Scientist: The target is a diguanylate cyclase domain-containing protein from Rhodococcus: MSSRPGVGDALVFLIVCPDTASVEEAITLATRITELQIGADSAGHELRFTASVGVAVAGPEETRETLIRRADAAMYHAKATGRGYAVAP

The starting binder is a nanobody: EVQLLESGGGLVQAGDSLRLSCAASGRTFIIVNAGWFRQAPGKEREFVAAIRLFRGNTYYADSVKGRFTISRDNAKNTVYLQMNSLKPEDTAIYYCAASNFYSRSQIYSADFYDYWGQGTQVTVSS

Modelled complex:
């Protein structure tokens, strides 16, 4: 799944991991995405936005559909509580 | 699920040092922040220290800066609180806490943490 940058103040991203070996890399990416808040338009005005990220790590034989759904739920929880990212339990 | 277990508390004299440990078990890979809180009799639970487990940034309450150090051992899924120059005012039950959420500004609040240990008593006598 991909996400599109929105016009305005909120973006959403999902990161899914096939196993625990990639968790540190995924957390690093999620952190950088949630700290991203700076850009500029063509006139040099600062462009600010917030991002909410859900991260999920696949369980044994988990389907792609359930994995994505868990990442999505984590993302929405992070967004709803004003937190930058969450790792799905 | 994640379980946290504190150890290392005890009775010491003012000026002594103690090191607390917080061992995590279960789905530990979901934990991205850890911290220590304490509660003295008759007082509200208060923030002591926190660490971002993957970035390593550390945060301290003003009352413990320069005396306490939080650290981690990722291989052992364990977080430590080194407490030096202990004072009677440090007497409290110390709780380990952890979160599967990231926030730029909320790391100091107990409400940010969803996983808690049972606590370990630290008593500092004069």
């Amino acid at each position: 799944m991909s996400s599109r940058p929105g016009v305005g103040d909120a973006l959403v991203f999902l990161i899914v991991c096939p196993d625990t070996a990639s968790v540190e890399e995924a957390i690093t990416l999620a952190t950088r995405i949630t700290e991203l808040q700076i850009g500029a338009d063509s006139a040099g005005h600062e462009l600010r936005f917030t991002a909410s990220v859900g991260v999920a790590v696949a369980g044994p034989e988990e389907t792609r559909e359930t994995l994505i759904r868990r990442a999505d739920a984590a993302m929405y929880h992070a967004k709803a509580t004003g937190r930058g990212y969450a790792v799905a339990p | 699920e994640v379980q946290l277990l504190e150890s290392g508390g005890g009775l010491v004299q003012a000026g002594d040092s103690l090191r607390l440990s917080c061992a995590a078990s279960g789905r530990t890979f979901i934990i991205v922040n850890a911290g220590w809180f304490r509660q003295a009799p008759g007082k509200e639970r208060e923030f002591v220290a926190a660490i971002r487990l993957f970035r390593g940034n550390t945060y301290y309450a003003d009352s413990v800066k320069g005396r306490f150090t939080i650290s981690r051992d990722n291989a052992k899924n364990t977080v430590y609180l080194q407490m030096n120059s202990l004072k009677p005012e440090d007497t409290a039950i110390y709780y380990c806490a952890a979160s599967n959420f990231y926030s730029r500004s909320q790391i100091y609040s107990a409400d940010f943490y969803d996983y808690w240990g049972q606590g370990t008593q630290v008593t500092v006598s004069s």

Where do they meet?

Colleague: With each chain numbered sequentially, the binder's CDR3 pairs backbone to backbone with target G84, Y85 and V87, beside R83. CDR2 lies against the target helix carrying E24, I27, T31 and E35, and CDR1 covers a mostly nonpolar patch nearby. All structures and outcomes here are computed, with no experimental test behind them.

Scientist: The first step makes three substitutions, F29→I, R55→H and F101→Q. What do the original residues touch, and what happens?

Colleague: F29 touches target T20, V23 and V57; R55 meets target T31 and salt-bridges E35; F101 rests against target H77, A78, R83 and A86. Predicted binding is weaker, with no reliable pose, so the start remains the working design. Losing aromatic packing may contribute.

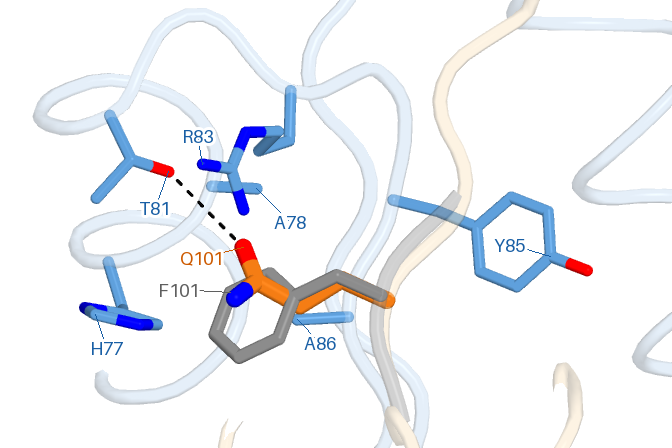
F101→Q near target H77, A78, R83 and A86, with the old side chain gray, the new one orange and target residues blue. Here and below, any dashes link polar atoms that lie close in one sampled model; only those that persist from model to model count as bonds in the text.

Scientist: What about F54→Y, F101→K, Y102→T and F112→Y? F54 touches target E24 and I27, while F101 and F112 contact target R83. Y102 lies against target T31 and Y85 and hydrogen-bonds to E35.

Colleague: This comes out far behind in the prediction, and its placement is uncertain. Lysine may repel target R83, and threonine probably cannot reach target E35.

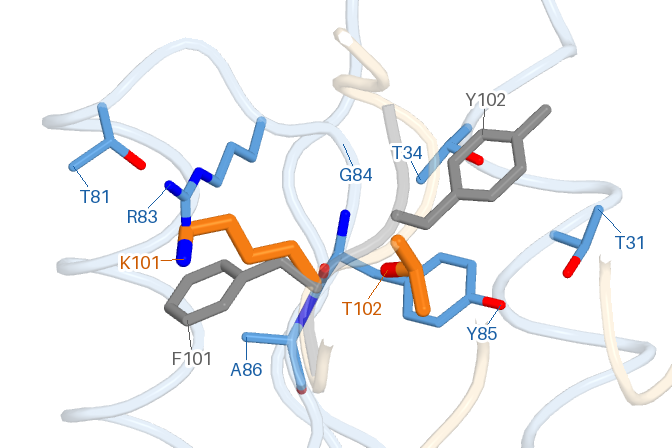
Y102→T and F101→K, overlaid on the earlier pose, near target T31, R83 and Y85.

Scientist: And I30→Y with R104→K? I30 sits on target V87 and P89; R104 only grazes target E35 and Q37.

Colleague: Predicted binding is much stronger, making this the working design. Y30 keeps the same partners, K104 settles against target E35, and binder Q106 now contacts target R83 and hydrogen-bonds to the T81 and G82 backbone. The ring may cover valine and proline better, but neither substitution is isolated.

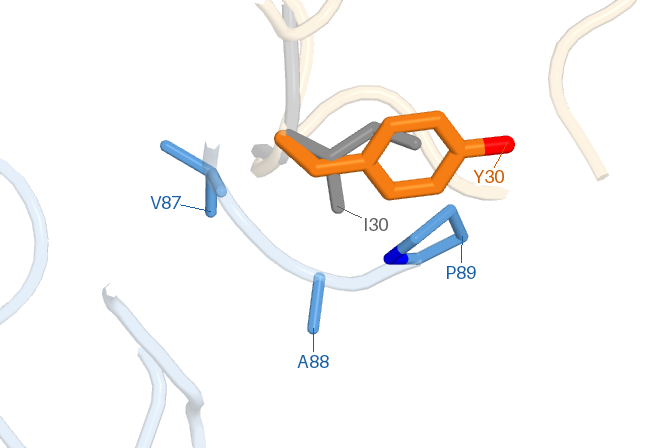
I30→Y beside target V87, A88 and P89.

Scientist: Next come F29→L, F101→Y, Y102→E and F112→D. F29 touches target T20 and V57; the other rings lie around target R83 and Y85.

Colleague: Predicted binding is much weaker, without a dependable pose. Three rings disappear, and glutamate at 102 may repel target E35.

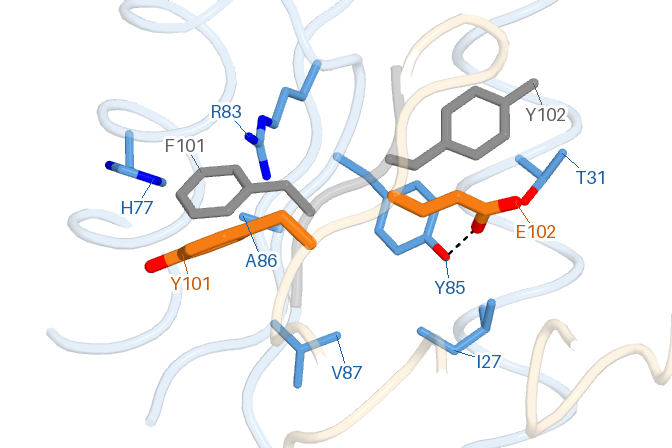
F101→Y and Y102→E near target T31, H77, R83 and Y85.

Scientist: How about F29→Y, A34→M and R55→G? F29 meets target T20 and V57, A34 has no steady partner, and R55 pairs with target E35.

Colleague: It comes out behind in the prediction. Y29 keeps those contacts, while M34 and G55 make no lasting ones. Binder K76 gains a salt bridge to target E24, perhaps too little to offset losing R55's bridge and some Q106 contacts.

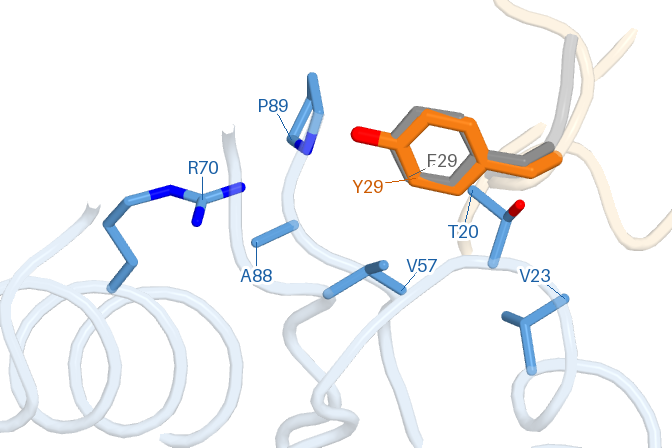
F29→Y near target T20, V23 and V57.

Scientist: Take R55→N, N100→G, K104→G and Q106→G. R55 and K104 contact target E35, N100 hydrogen-bonds to target V87's backbone, and Q106 to target T81, G82 and R83.

Colleague: The variant falls far behind in the prediction, with no clear docking arrangement. The glycines remove side-chain contacts and may loosen CDR3.

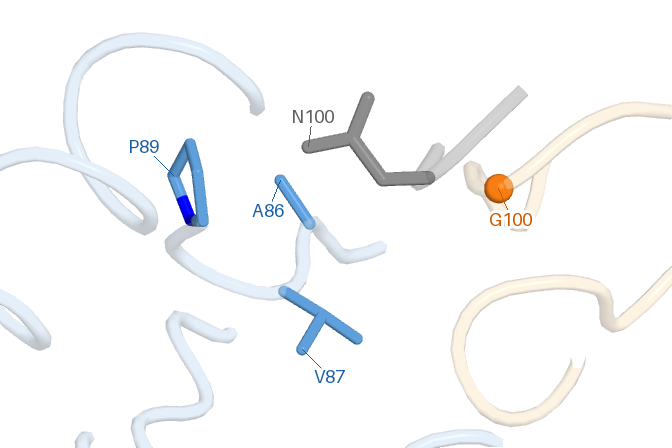
N100→G beside target A86, V87 and P89.

Scientist: What of R27→G, F54→R, N100→D and S103→F? On the target, R27 brushes P89, F54 covers E24 and I27, N100 bonds to V87, and S103 touches R83.

Colleague: Much weaker predicted binding, and no trustworthy pose. One possibility is that aspartate, lacking asparagine's side-chain donor, suits the target backbone poorly.

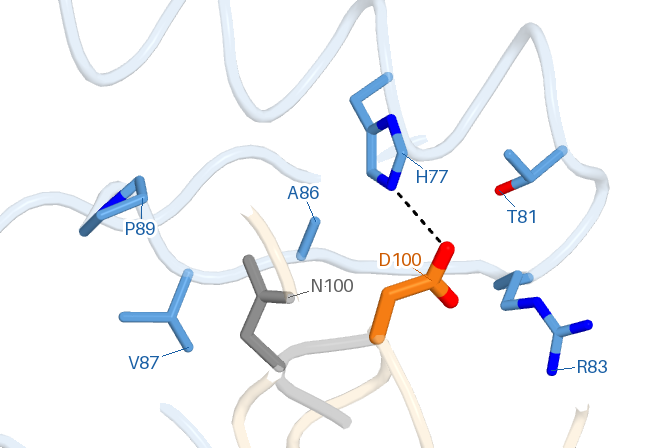
N100→D near target R83, A86 and V87.

Scientist: And just R55→N and N100→L, changing the partners of target E35 and V87?

Colleague: That comes out far behind in the prediction, its pose unresolved. Asparagine cannot form a salt bridge and leucine's side chain cannot hydrogen-bond, so either could matter.

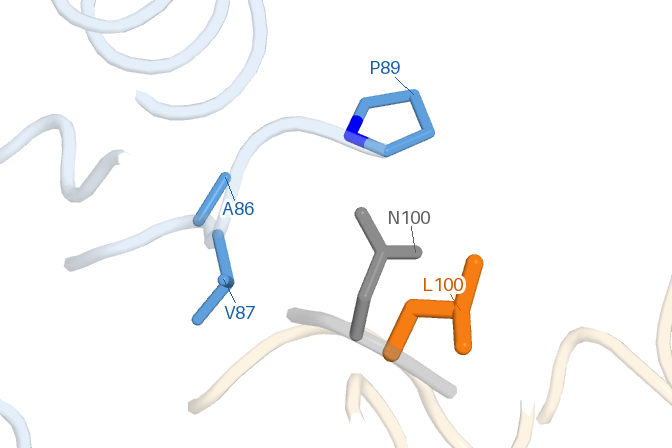
N100→L beside target A86, V87 and P89.

Scientist: Y30→S, R55→S and N100→Q change those positions plus the ring on target V87 and P89. What follows?

Colleague: Predicted binding is far weaker, with no settled placement. Glutamine keeps the amide but may overreach, though the two serines could equally be responsible.

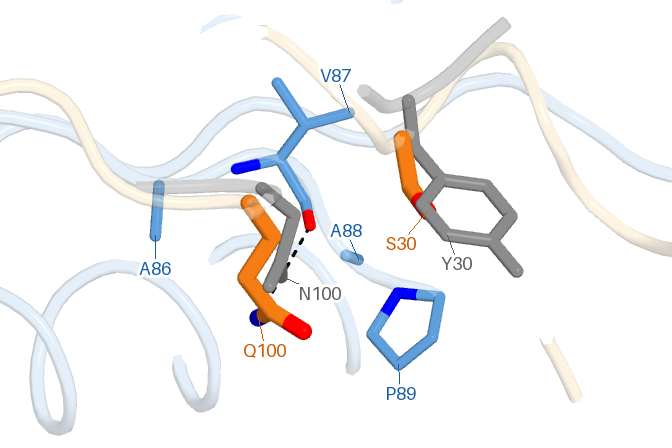
N100→Q and Y30→S along target A86 through P89.

Scientist: Consider F54→V, S103→Q, Q106→K and F112→N. F54 touches target E24 and I27; the others all contact target R83.

Colleague: Predicted binding is weaker. Q103 hydrogen-bonds to the backbone of target A78, T81, G82 and R83. However, V54 retains only target I27, K106 skims target T81, N112 loses steady contact, and Y102 loses its bond to target E35. Those losses seem to outweigh the gains.

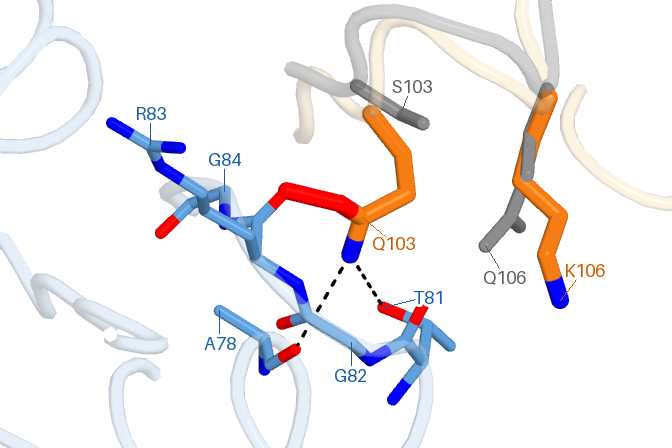
S103→Q and Q106→K near target A78, T81, G82 and R83.

Scientist: What about F29→Y and A34→M with R55 kept? Again, F29 touches target T20 and V57, and A34 has no regular contact.

Colleague: It lands far behind in the prediction, without a reliable pose. The contacts don't explain why it fares worse than the version with R55→G.

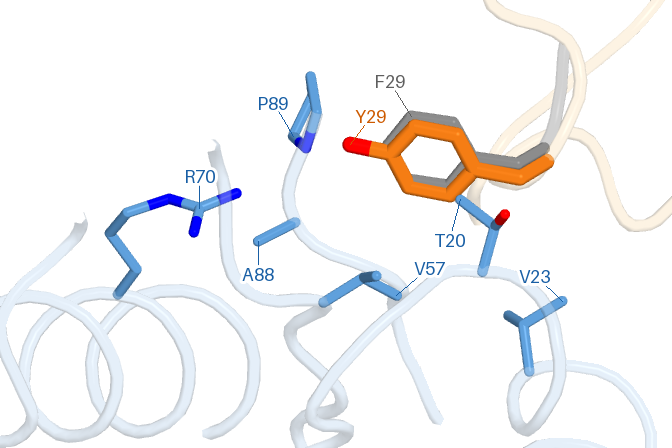
F29→Y near target T20, V23 and V57.

Scientist: Then Y30→I and D111→Q? Y30 covers target V87 and P89, and D111's backbone bonds to target R83.

Colleague: Predicted binding is much weaker. Both positions keep those contacts, and binder D114 regains a salt bridge to target R83, but Q106 loses its hydrogen bonds. This hints that Y30 matters, although removing a negative charge near target R83 could also hurt.

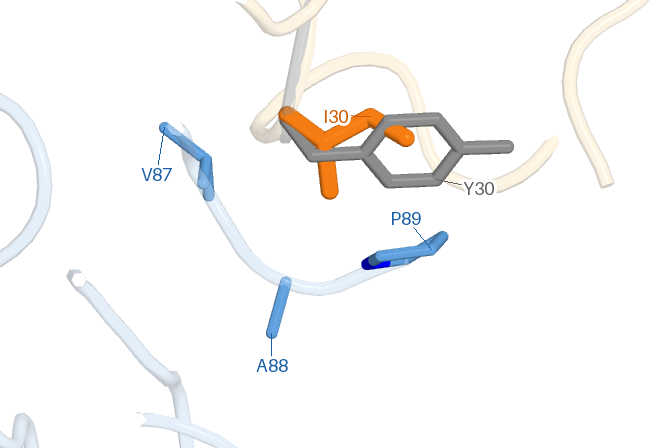
Y30→I beside target V87, A88 and P89.

Scientist: How do F29→Y, V32→L, S109→A and A110→E fare? F29 meets target T20 and V57, V32 meets target I27 and Y85, and the others lack steady partners.

Colleague: They come out ahead in the prediction and enter the working design. Y29 keeps its partners, L32 additionally reaches target V87, and A109 and E110 stay unengaged. Leucine's extra length may fill space between helix and strand, though its share is uncertain.

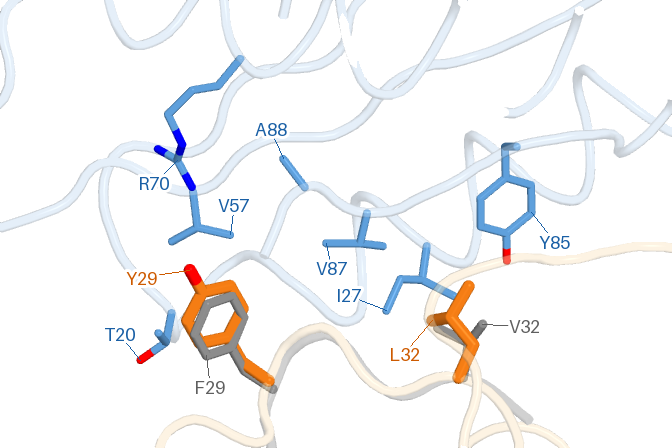
F29→Y and V32→L near target T20, I27, V57, Y85 and V87.

Scientist: And R55→L, N100→F and Q106→E? R55 now only brushes target T31 and E35; N100 and Q106 still bond to the target backbone.

Colleague: Predicted binding is far weaker, and the pose is unclear. Losing both amide donors is a plausible cause.

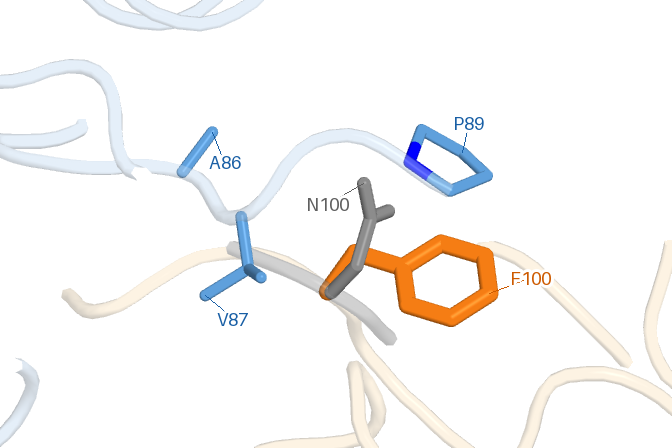
N100→F beside target A86, V87 and P89.

Scientist: What about R27→P, F54→Y and R55→F? R27 has no steady partner, F54 lies on target E24 and I27, and R55 grazes that helix.

Colleague: Predicted binding is stronger, and all three join the working design. P27 stays unengaged, Y54 keeps the same partners, F55 rests on target I27 and T31, and Y29 gains target V87. A ring may suit that helix face better than a loosely held arginine, but no variant separates the substitutions.

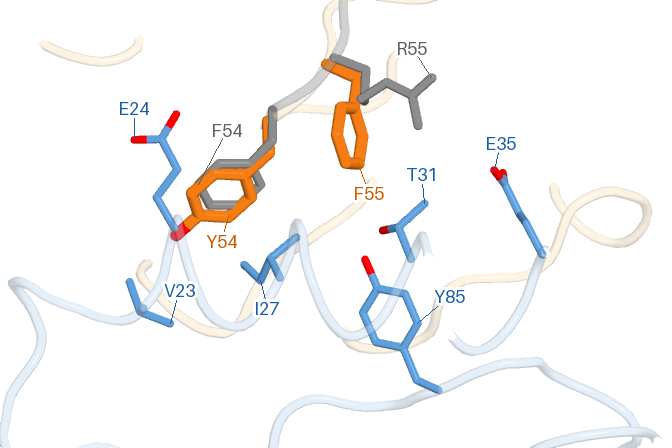
F54→Y and R55→F near target E24, I27, T31 and E35.

Scientist: And L32→F, S103→R and Q106→N? L32 touches target I27, Y85 and V87, S103 touches target R83, and Q106 bonds to target T81, G82 and R83.

Colleague: This step comes out far behind in the prediction, with no dependable placement. Phenylalanine may crowd its space, arginine may repel target R83, and asparagine may fall short.

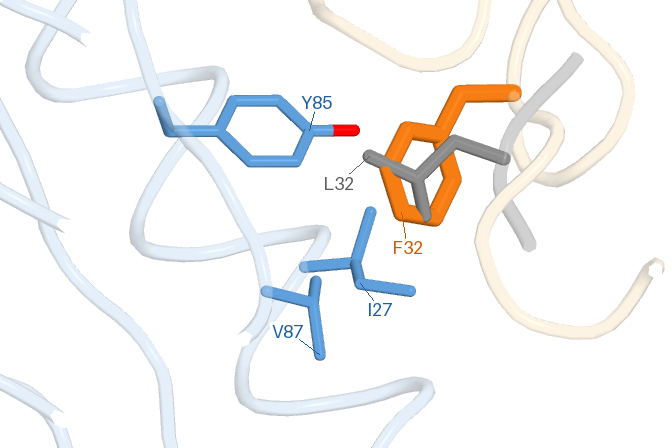
L32→F among target I27, Y85 and V87.

Scientist: Which design is best overall?

Colleague: The one carrying R27→P, F29→Y, I30→Y, V32→L, F54→Y, R55→F, R104→K, S109→A and A110→E, with a confidently modelled interface and much stronger predicted binding than the start: EVQLLESGGGLVQAGDSLRLSCAASGPTYYILNAGWFRQAPGKEREFVAAIRLYFGNTYYADSVKGRFTISRDNAKNTVYLQMNSLKPEDTAIYYCAASNFYSKSQIYAEDFYDYWGQGTQVTVSS

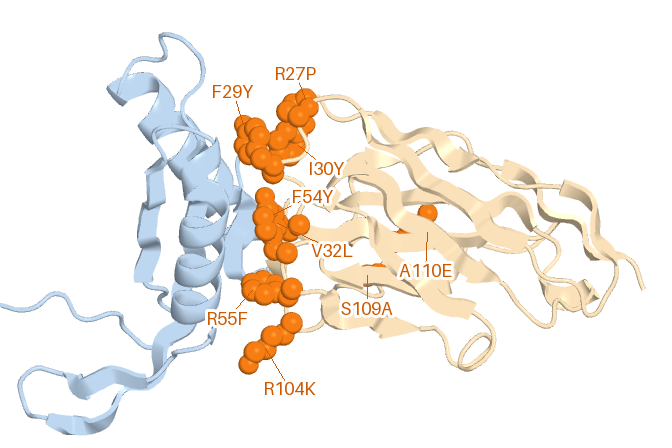
The whole final complex, target pale blue and binder pale orange, with side chains that differ from the start as orange spheres.

Scientist: So what does this target want from a binder?

Colleague: The predictions favor a CDR3 paired with the target strand, with amides at N100 and Q106 bonding to exposed backbone, and aromatic F101, Y102 and F112 around target R83 and Y85. Beside that core, they favor Y30 over target V87 and P89, a medium-sized nonpolar L32, a ring at 29 near target T20 and V57, and rings at 54 and 55 against target I27.

Because substitutions come in groups, individual preferences remain inferences. Still, every variant replacing binder N100, F101, Y102, S103, Q106 or F112 falls behind in the prediction. Avoid stripping those amides and rings, enlarging S103, or placing like charges beside target R83 and E35.